The target was an aspartyl protease from Nostocales.

Target sequence: MELALLVLLMALVIHFPRKSGPARVQRGNSLTPRIEVTFNDDHKEEMILDTGASVTTITQNMAKTLKVKPVGEAVFTLADNKQVKMPLAEVESIEVGGAKVENVLVAIGNVPLLGQSFFGNHEVIIKRDVVEFRE

Starting binder sequence: EDFFEKSPKAKELIEKMKNAKSKKELLKLAQELVEELEKNAKDGEVAEFMYFKHKNILYVIVFSKLVRKDKDGNTVIRFGQLAFRVKLDD

Here is the predicted structure of the unmutated complex.
Amino acid sequence: MELALLVLLMALVIHFPRKSGPARVQRGNSLTPRIEVTFNDDHKEEMILDTGASVTTITQNMAKTLKVKPVGEAVFTLADNKQVKMPLAEVESIEVGGAKVENVLVAIGNVPLLGQSFFGNHEVIIKRDVVEFRE
Amino acid sequence: EDFFEKSPKAKELIEKMKNAKSKKELLKLAQELVEELEKNAKDGEVAEFMYFKHKNILYVIVFSKLVRKDKDGNTVIRFGQLAFRVKLDD
């Protein structure tokens, strides 16, 4: 699948089931919200739900385990015009609470963050113990 | 709410980005769009963009989001995302 089509799929193909229940959020001792994410239909990881992240990020170890497809290096331009560079890769799918996105771009970094690139053009409500997705 | 259609200038920039013919032009327009969105942003509204090159195509993704609290104290986030591309050379 061409990368241009993958970008369109991220924007157009995200389908949240209308009747799917909320995704469970765990806060542990640190109150940092964590959520279970399924990659490639078979690999589960606990990720930090990070509304400040524009792109979903995985660790180097996760990238090896998932055998991700490298796509190059992304350059992010922040509000203060500072640029940040991160390796970019493609995973086959990401699923959270019944919501599944295929052919997803992820950055490779130090911390597993679930970010905006998964959420697309949706509204997300973060409650203490659950995350709800709305159109 | 239309993050990307808040102003006539933002709408104009988006149309120009759809028709951009070079990396320089598309990145310039992306920066101008983010600046326009930030100029009219309310508290909790953020805009930024990223770009990457793959197989001789430059991809630019513009992100915008609004973060607020509802009356029960829950965090509510509305996301916006647009993607653009330009072929770099033959």
């Amino acid at each position: 699948m061409e990368l241009a089509l993958l970008v369109l799929l991220m924007a157009l193909v995200i389908h949240f089931p209308r009747k799917s229940g909320p995704a469970r959020v765990q806060r542990g001792n640190s109150l940092t919200p964590r959520i279970e994410v399924t990659f490639n239909d078979d690999h589960k990881e606990e990720m930090i739900l990070d509304t400040g992240a524009s792109v979903t990020t995985i660790t180097q170890n996760m990238a090896k385990t998932l055998k991700v497809k490298p796509v190059g290096e992304a350059v992010f331009t922040l509000a203060d015009n500072k640029q940040v560079k991160m390796p970019l890769a493609e995973v086959e799918s990401i699923e959270v609470g019944g919501a599944k996105v295929e052919n997803v771009l992820v950055a490779i970094g130090n911390v597993p963050l679930l970010g905006q690139s998964f959420f697309g053009n949706h509204e997300v409500i973060i409650k203490r113990d659950v995350v709800e997705f709305r159109e | 709410e239309d993050f990307f259609e808040k102003s006539p200038k933002a709408k104009e920039l988006i149309e120009k980005m759809k028709n951009a013919k070079s990396k320089k032009e598309l990145l310039k327009l992306a920066q101008e769009l983010v600046e326009e969105l930030e100029k009219n942003a309310k508290d909790g509204e953020v805009a930024e963009f990223m770009y990457f090159k793959h197989k001789n195509i430059l991809y630019v993704i513009v992100f915008s989001k609004l973060v607020r609290k509802d009356k029960d104290g829950n965090t509510v986030i509305r996301f916006g995302q647009l993607a653009f591309r330009v072929k770099l050379d033959d």

All structures and effects on binding described here were computed predictions, not measurements.

## Round 1: Position 38

The first mutation, Glu38→Gln, replaced a residue in the binder's second helix that had no consistent target contact. Predicted binding rose, and the variant became the current lead. Gln38 only grazed target Ala79, while binder Gln81 gained packing against target Gly120. Removing a negative charge may have helped, but these contacts offered little explanation.

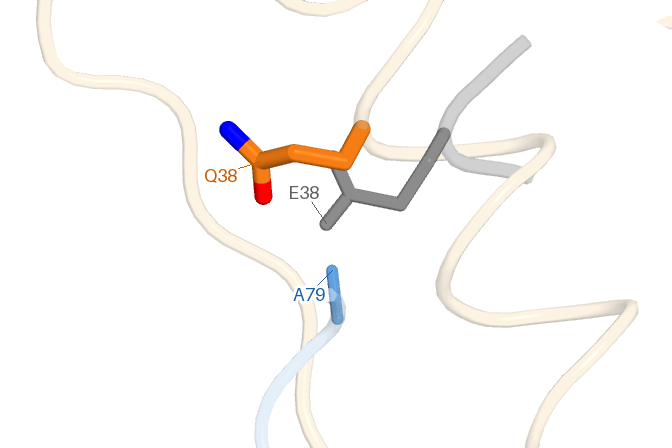
Glu38→Gln beside target Ala79, with the old side chain in gray, the new one in orange and target residues in blue. The close-ups each come from a single predicted structure, whose polar contacts are dashed; the text counts only contacts that most of the models share.

## Round 2: Positions 51 and 79

Tyr51→His was combined with Phe79→Val. In the binder's first strand, Tyr51 packed against target Val75 and paired with its backbone. In the third, Phe79 contacted target Thr51, Gln116, Phe119 and Val124 and paired with the His122 backbone.

The variant was predicted to bind more tightly and became the current lead. His51 preserved the tyrosine's contacts, while Val79 kept only those with Gln116 and His122. Binder Met50 and Phe63 now reached target Val55, although hydrogen bonds to Gln116 were lost. The smaller residues may have let the binder settle differently, but neither was tested alone.

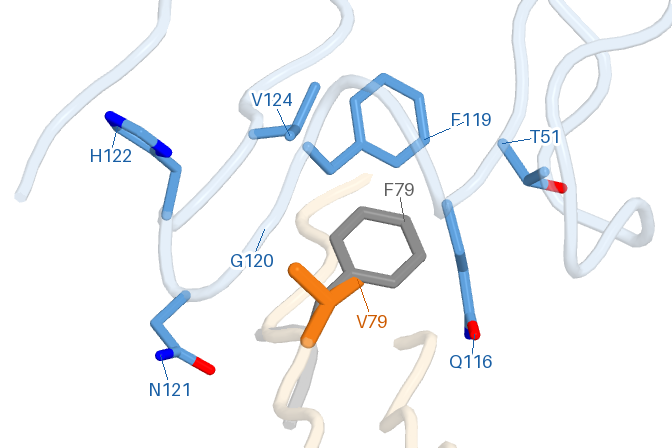
Phe79→Val with target Thr51, Gln116, Phe119, His122 and Val124.

## Round 3: Position 47

Ala47→Arg altered a first-strand residue that lay just within reach of target Ala79. The predicted result was no change in binding, and the mutation was not kept. Arg47 merely brushed target Leu78 and Ala79, suggesting that its added length and charge found no partner.

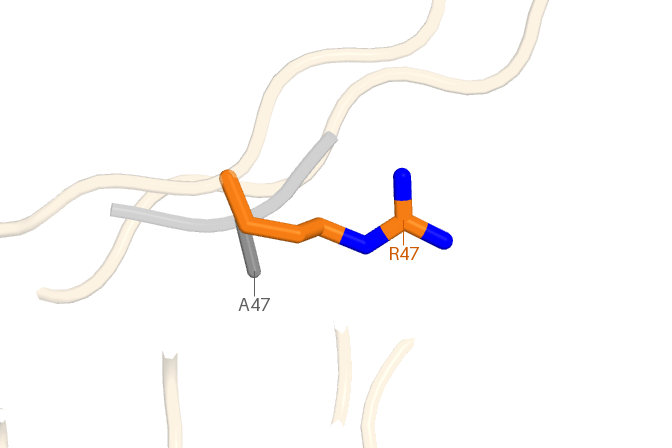
Ala47→Arg, with no target residue near enough to be drawn.

## Round 4: Positions 48, 68 and 79

This round combined Glu48→Ala, Arg68→Asn and Val79→Leu. Binder Glu48 hydrogen-bonded to target Ser54 and packed against Leu78, Arg68 lightly touched target Glu123, and Val79 contacted target Gln116 and the His122 backbone.

The combination was expected to disfavor complex formation and was dropped. Ala48 retained Leu78 but could not hydrogen-bond through its side chain, and Asn68 made no lasting contact. Leu79 packed against target Gln116 and Gly120 without the backbone pairing. The lost hydrogen bonds were a plausible cause, as was lost packing on target Val55.

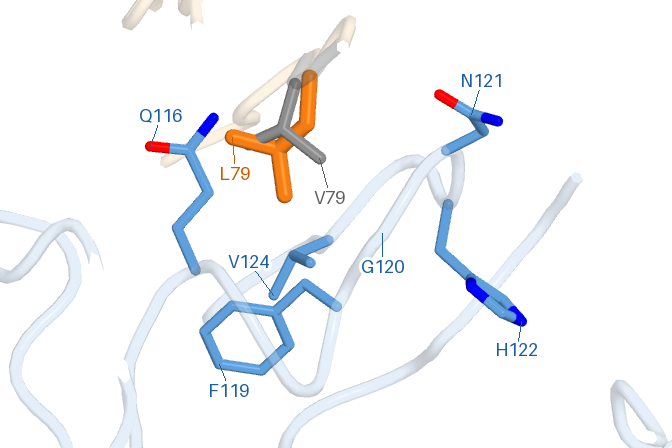
Val79→Leu with target Gln116, Gly120 and His122.

## Round 5: Positions 54, 65 and 80

His54→Val, Lys65→Asn and Gly80→Gln were introduced together. Binder His54 rested on target Val71, and Gly80 grazed target Asn121. Lys65, in the second strand, hydrogen-bonded to the backbone of target Thr51 and Gly52 and packed against Gln116.

Predicted affinity was maintained, and the current lead stayed. Val54 lost contact, Asn65 only skimmed Thr51 and Gln116, and Gln80 added nothing evident. The interactions removed were apparently dispensable in this setting.

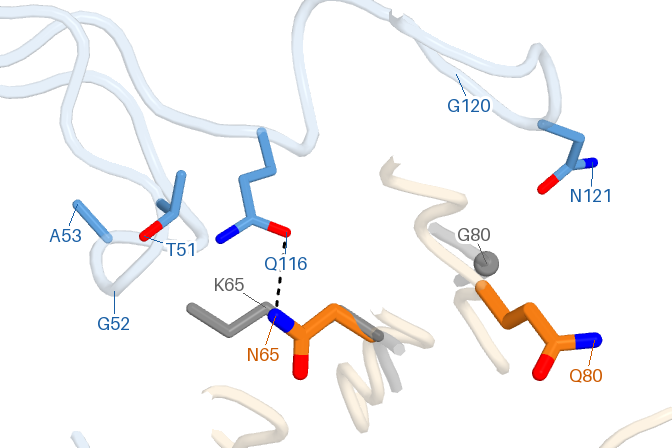
Lys65→Asn and Gly80→Gln with target Thr51, Gly52, Gln116 and Asn121.

## Round 6: Positions 50 and 78

Met50→Gln was paired with Arg78→Met. Binder Met50 lay against target Val55 and Phe76, and Arg78 against target Glu123.

The variant was predicted to bind far worse than the current lead and was discarded. It could not be placed reliably on the target, so no new contacts were assigned. A polar amide is a poor match for valine and phenylalanine, which may explain the loss, although removing a positive charge beside Glu123 could also have contributed.

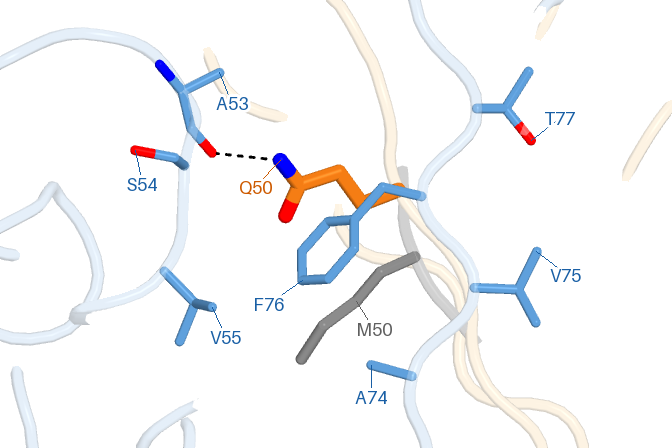
Met50→Gln with target Val55, Phe76 and their neighbors.

## Round 7: Positions 65 and 75

The mutations were Lys65→Ser and Thr75→Trp. Binder Lys65 engaged target Thr51, Gly52 and Gln116, while Thr75, in the third strand, both packed against target Ile126 and paired with its backbone.

Modelled binding dropped sharply, and neither was retained. Ser65 hydrogen-bonded to Gln116, Trp75 kept only the backbone pairing, and the binder's packing on target Val55 disappeared. Because a shorter residue at 65 had been tolerated in round 5, the bulky tryptophan in place of a strand-favoring threonine was the likelier cause.

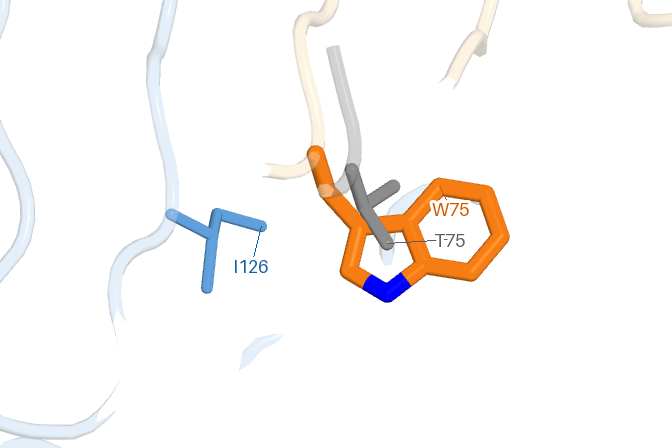
Thr75→Trp beside target Ile126.

## Round 8: Positions 48, 65 and 77

Glu48→Gly was tested with Lys65→Arg and Ile77→Val. Binder Glu48 contacted target Ser54 and Leu78, and Lys65 reached target Thr51, Gly52 and Gln116. Ile77 packed against target Thr51 and Ile126 and paired with the Val124 backbone.

This variant was predicted to bind less tightly and was set aside. Arg65 preserved the hydrogen bonds to the target backbone, and Val77 gave up only Ile126. Gly48 lost the Ser54 hydrogen bond and most of its packing. Glycine also tends to destabilize strands, and the parallel with round 4 cast suspicion on position 48.

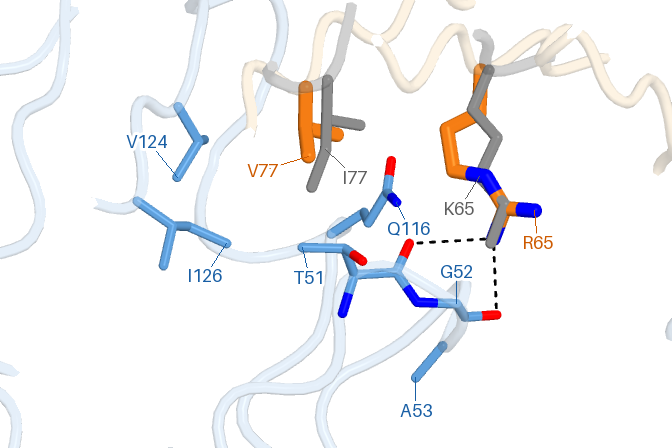
Ile77→Val and Lys65→Arg with target Thr51, Gly52, Gln116, Val124 and Ile126.

## Round 9: Positions 38 and 52

Gln38→Gly accompanied Phe52→Met. Binder Gln38 made slight contact with target Ala79, whereas Phe52, in the first strand, covered a hydrophobic patch formed by target Val71, Leu88 and Leu105.

The predicted result was weaker binding, so the current lead was unchanged. Gly38 made no stable contact, and Met52 touched target Ala74 and Leu88 but missed Val71 and Leu105. A flexible chain may have covered the patch less well than a ring, and glycine may have weakened the helix.

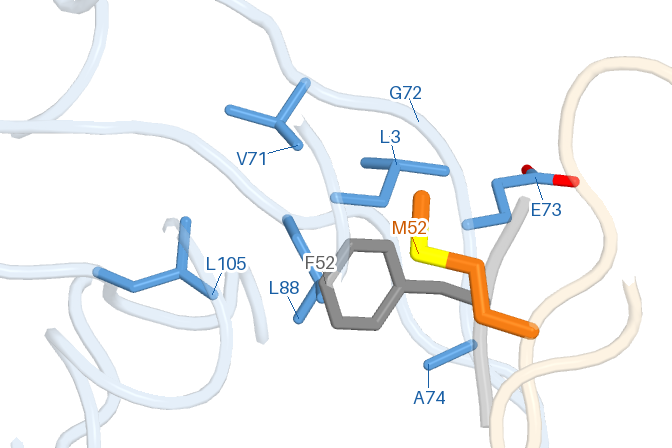
Phe52→Met with target Val71, Ala74, Leu88 and Leu105.

## Round 10: Position 63

Phe63→Glu replaced a second-strand residue that packed against target Ser54, Val55 and Gln116. The mutation was predicted to disfavor complex formation strongly and was not kept. Glu63 scarcely reached Ser54 and Gln116, and binder Met50, Ile77 and Val79 also lost packing. The ring probably supported the surrounding interface in a way that a smaller, charged side chain could not.

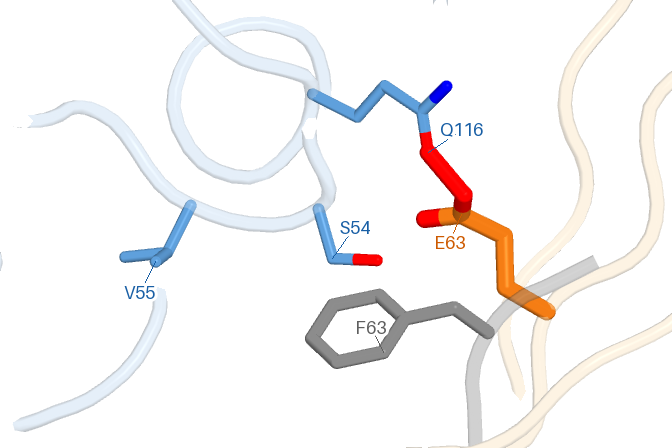
Phe63→Glu with target Ser54, Val55 and Gln116.

## Round 11: Positions 65 and 81

Lys65→Asn was tried again, now with Gln81→Ser. Binder Lys65 contacted target Thr51, Gly52 and Gln116, and Gln81 formed a backbone hydrogen bond with target Asn121.

Together they left predicted affinity about the same and were not adopted. Asn65 hydrogen-bonded to target Ser54 and packed against Gln116, while Ser81 only grazed target Val13 and Asn121. Binder Ile57 and Tyr59 picked up target Glu2 and Leu5, respectively. Gains and losses appeared to balance.

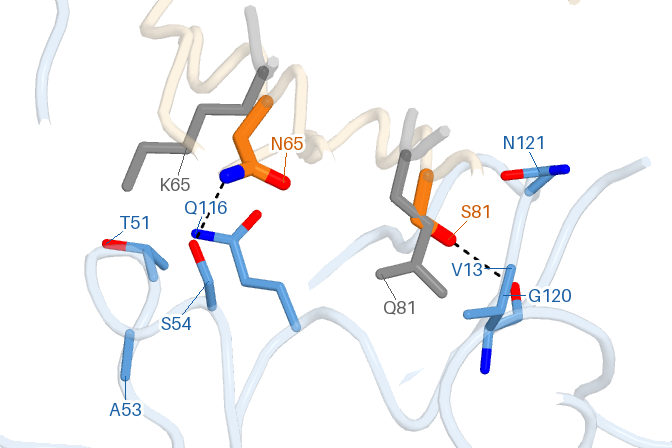
Lys65→Asn and Gln81→Ser with target Thr51, Ser54, Gln116 and Asn121.

## Round 12: Positions 52 and 75

Phe52→Thr was combined with Thr75→Tyr. Binder Phe52 lay on target Val71, Leu88 and Leu105, and Thr75 contacted target Ile126 through both backbone and side chain.

Modelled binding was much worse than for the current lead, and the variant was dropped. Thr52 hydrogen-bonded to the backbone of target Glu73 and touched Ala74 but left the hydrophobic patch. Tyr75 lost the Ile126 packing, as tryptophan had. Either change could have been responsible.

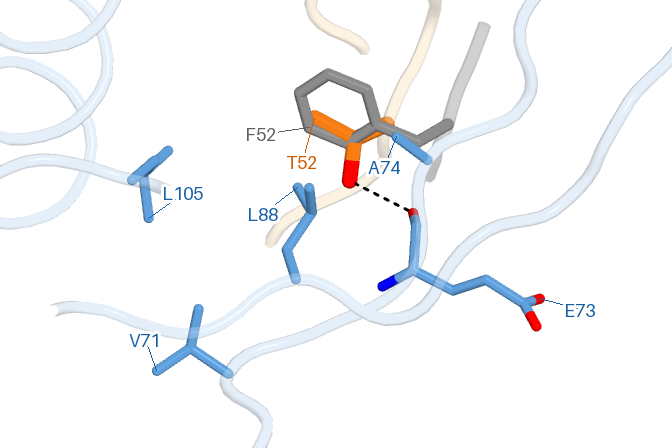
Phe52→Thr with target Val71, Glu73, Ala74, Leu88 and Leu105.

## Round 13: Positions 52 and 79

This round paired Phe52→Tyr with Val79→Met. Binder Phe52 occupied the target's Val71, Leu88 and Leu105 patch, while Val79 contacted target Gln116 and the His122 backbone.

Computed binding rose, making this variant the current lead. Tyr52 kept the whole patch and added target Leu9. Met79 gave up the backbone pairing but extended across target Ser54, Gln116 and Ser117. Broader packing may have produced the gain, though it could not be assigned to either mutation. The His122 pairing, also lost in round 4, was apparently not essential.

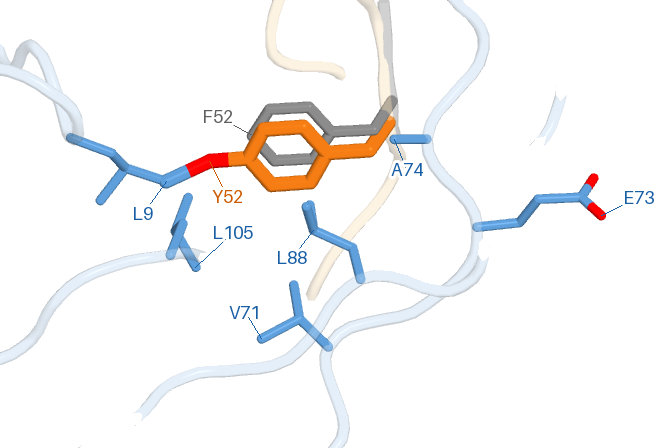
Phe52→Tyr with target Leu9, Val71, Leu88 and Leu105.

## Round 14: Positions 34 and 50

Val34→Ile was introduced with Met50→Glu. Binder Val34, in the second helix, packed against target Ala79, and Met50 against target Ala74 and Phe76.

The variant was predicted to bind far less tightly and was discarded. As in round 6, no reliable bound arrangement emerged. Both rounds put a polar residue at position 50, suggesting that the charge against Phe76 mattered more than the conservative change at 34.

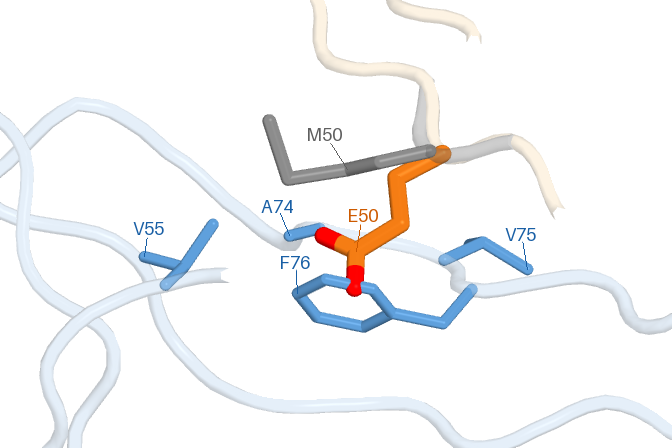
Met50→Glu, overlaid on the current lead's pose, with target Val55, Ala74, Val75 and Phe76.

## Round 15: Positions 49, 65 and 77

Phe49→Tyr was tested with Lys65→Arg and Ile77→Val. Binder Phe49 packed against target Thr77 and paired with its backbone, and Lys65 hydrogen-bonded to target Gly52 and Ser54. Ile77 contacted target Thr51, Gln116, Ile126 and the Val124 backbone.

The computed result was better binding, and the variant became the current lead. Tyr49 preserved the Thr77 contacts, and Val77 lost only Ile126. Arg65 hydrogen-bonded to Ser54 and the backbone of Thr51 and Gly52, a loop that may suit its broad guanidinium group. The reappearance of Arg65 and Val77 in an improved design further implicated Gly48 in round 8, although the background sequence had also changed.

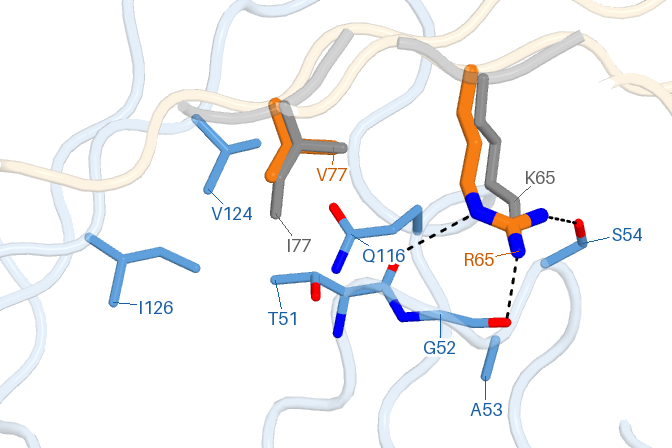
Ile77→Val and Lys65→Arg with target Thr51, Gly52, Ser54, Gln116, Val124 and Ile126.

## Round 16: Position 46

Val46→Phe enlarged a first-strand residue that only brushed target Ala79. The mutation was predicted to disfavor complex formation and was not kept. Phe46 packed against target Gly52, while binder Arg65 shifted toward target Thr51 and lost Gly52 and Ser54. The ring appeared to displace the arginine, trading hydrogen bonds for less useful packing.

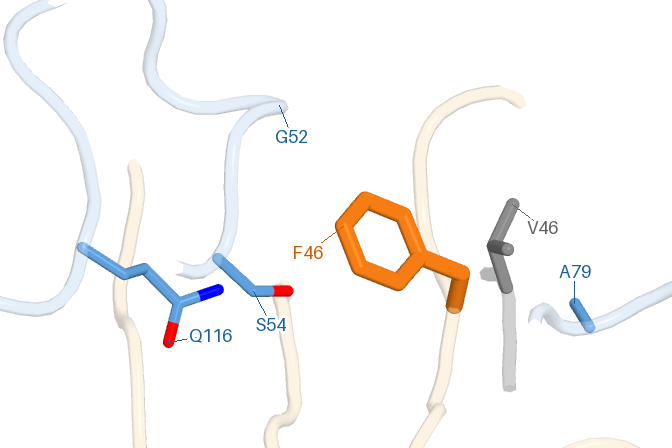
Val46→Phe with target Gly52, Ser54, Ala79 and Gln116.

## Final design and target preferences

The best design was that of round 15, with a confidently modelled interface and far better predicted binding than the start. It carried Glu38→Gln, Phe49→Tyr, Tyr51→His, Phe52→Tyr, Lys65→Arg, Ile77→Val and Phe79→Met.

Final binder sequence: EDFFEKSPKAKELIEKMKNAKSKKELLKLAQELVEELQKNAKDGEVAEYMHYKHKNILYVIVFSRLVRKDKDGNTVVRMGQLAFRVKLDD

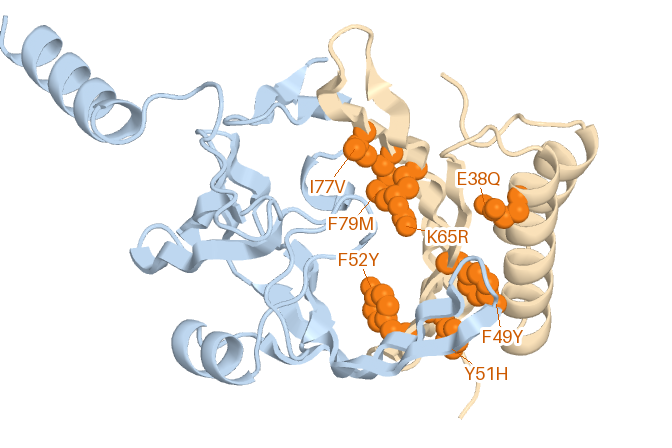
The final complex, with the target in pale blue, the binder in pale orange and side chains that differ from the start as orange spheres.

The predictions favored a binder that paired with the edges of target strands: binder residues 49 and 51 with target Thr77 and Val75, and binder residues 75 and 77 with target Ile126 and Val124. Alongside this pairing, they favored hydrophobic packing from Met50 on target Phe76, an aromatic residue at 52 on target Val71, Leu88 and Leu105, and Phe63 on target Ser54 and Val55. Flexible Met79 suited the surface around target Gln116. The favored polar contacts came from Glu48 to target Ser54 and from Arg65 to the target loop spanning Thr51 to Ser54, although position 65 also tolerated asparagine.

The predictions argued against polar residues at binder position 50, loss of the ring at 52, truncation of Glu48 and large aromatics at 75, all inferred from combined mutations. Single mutations gave more direct predicted evidence against a negative charge at 63 and a bulky ring at 46.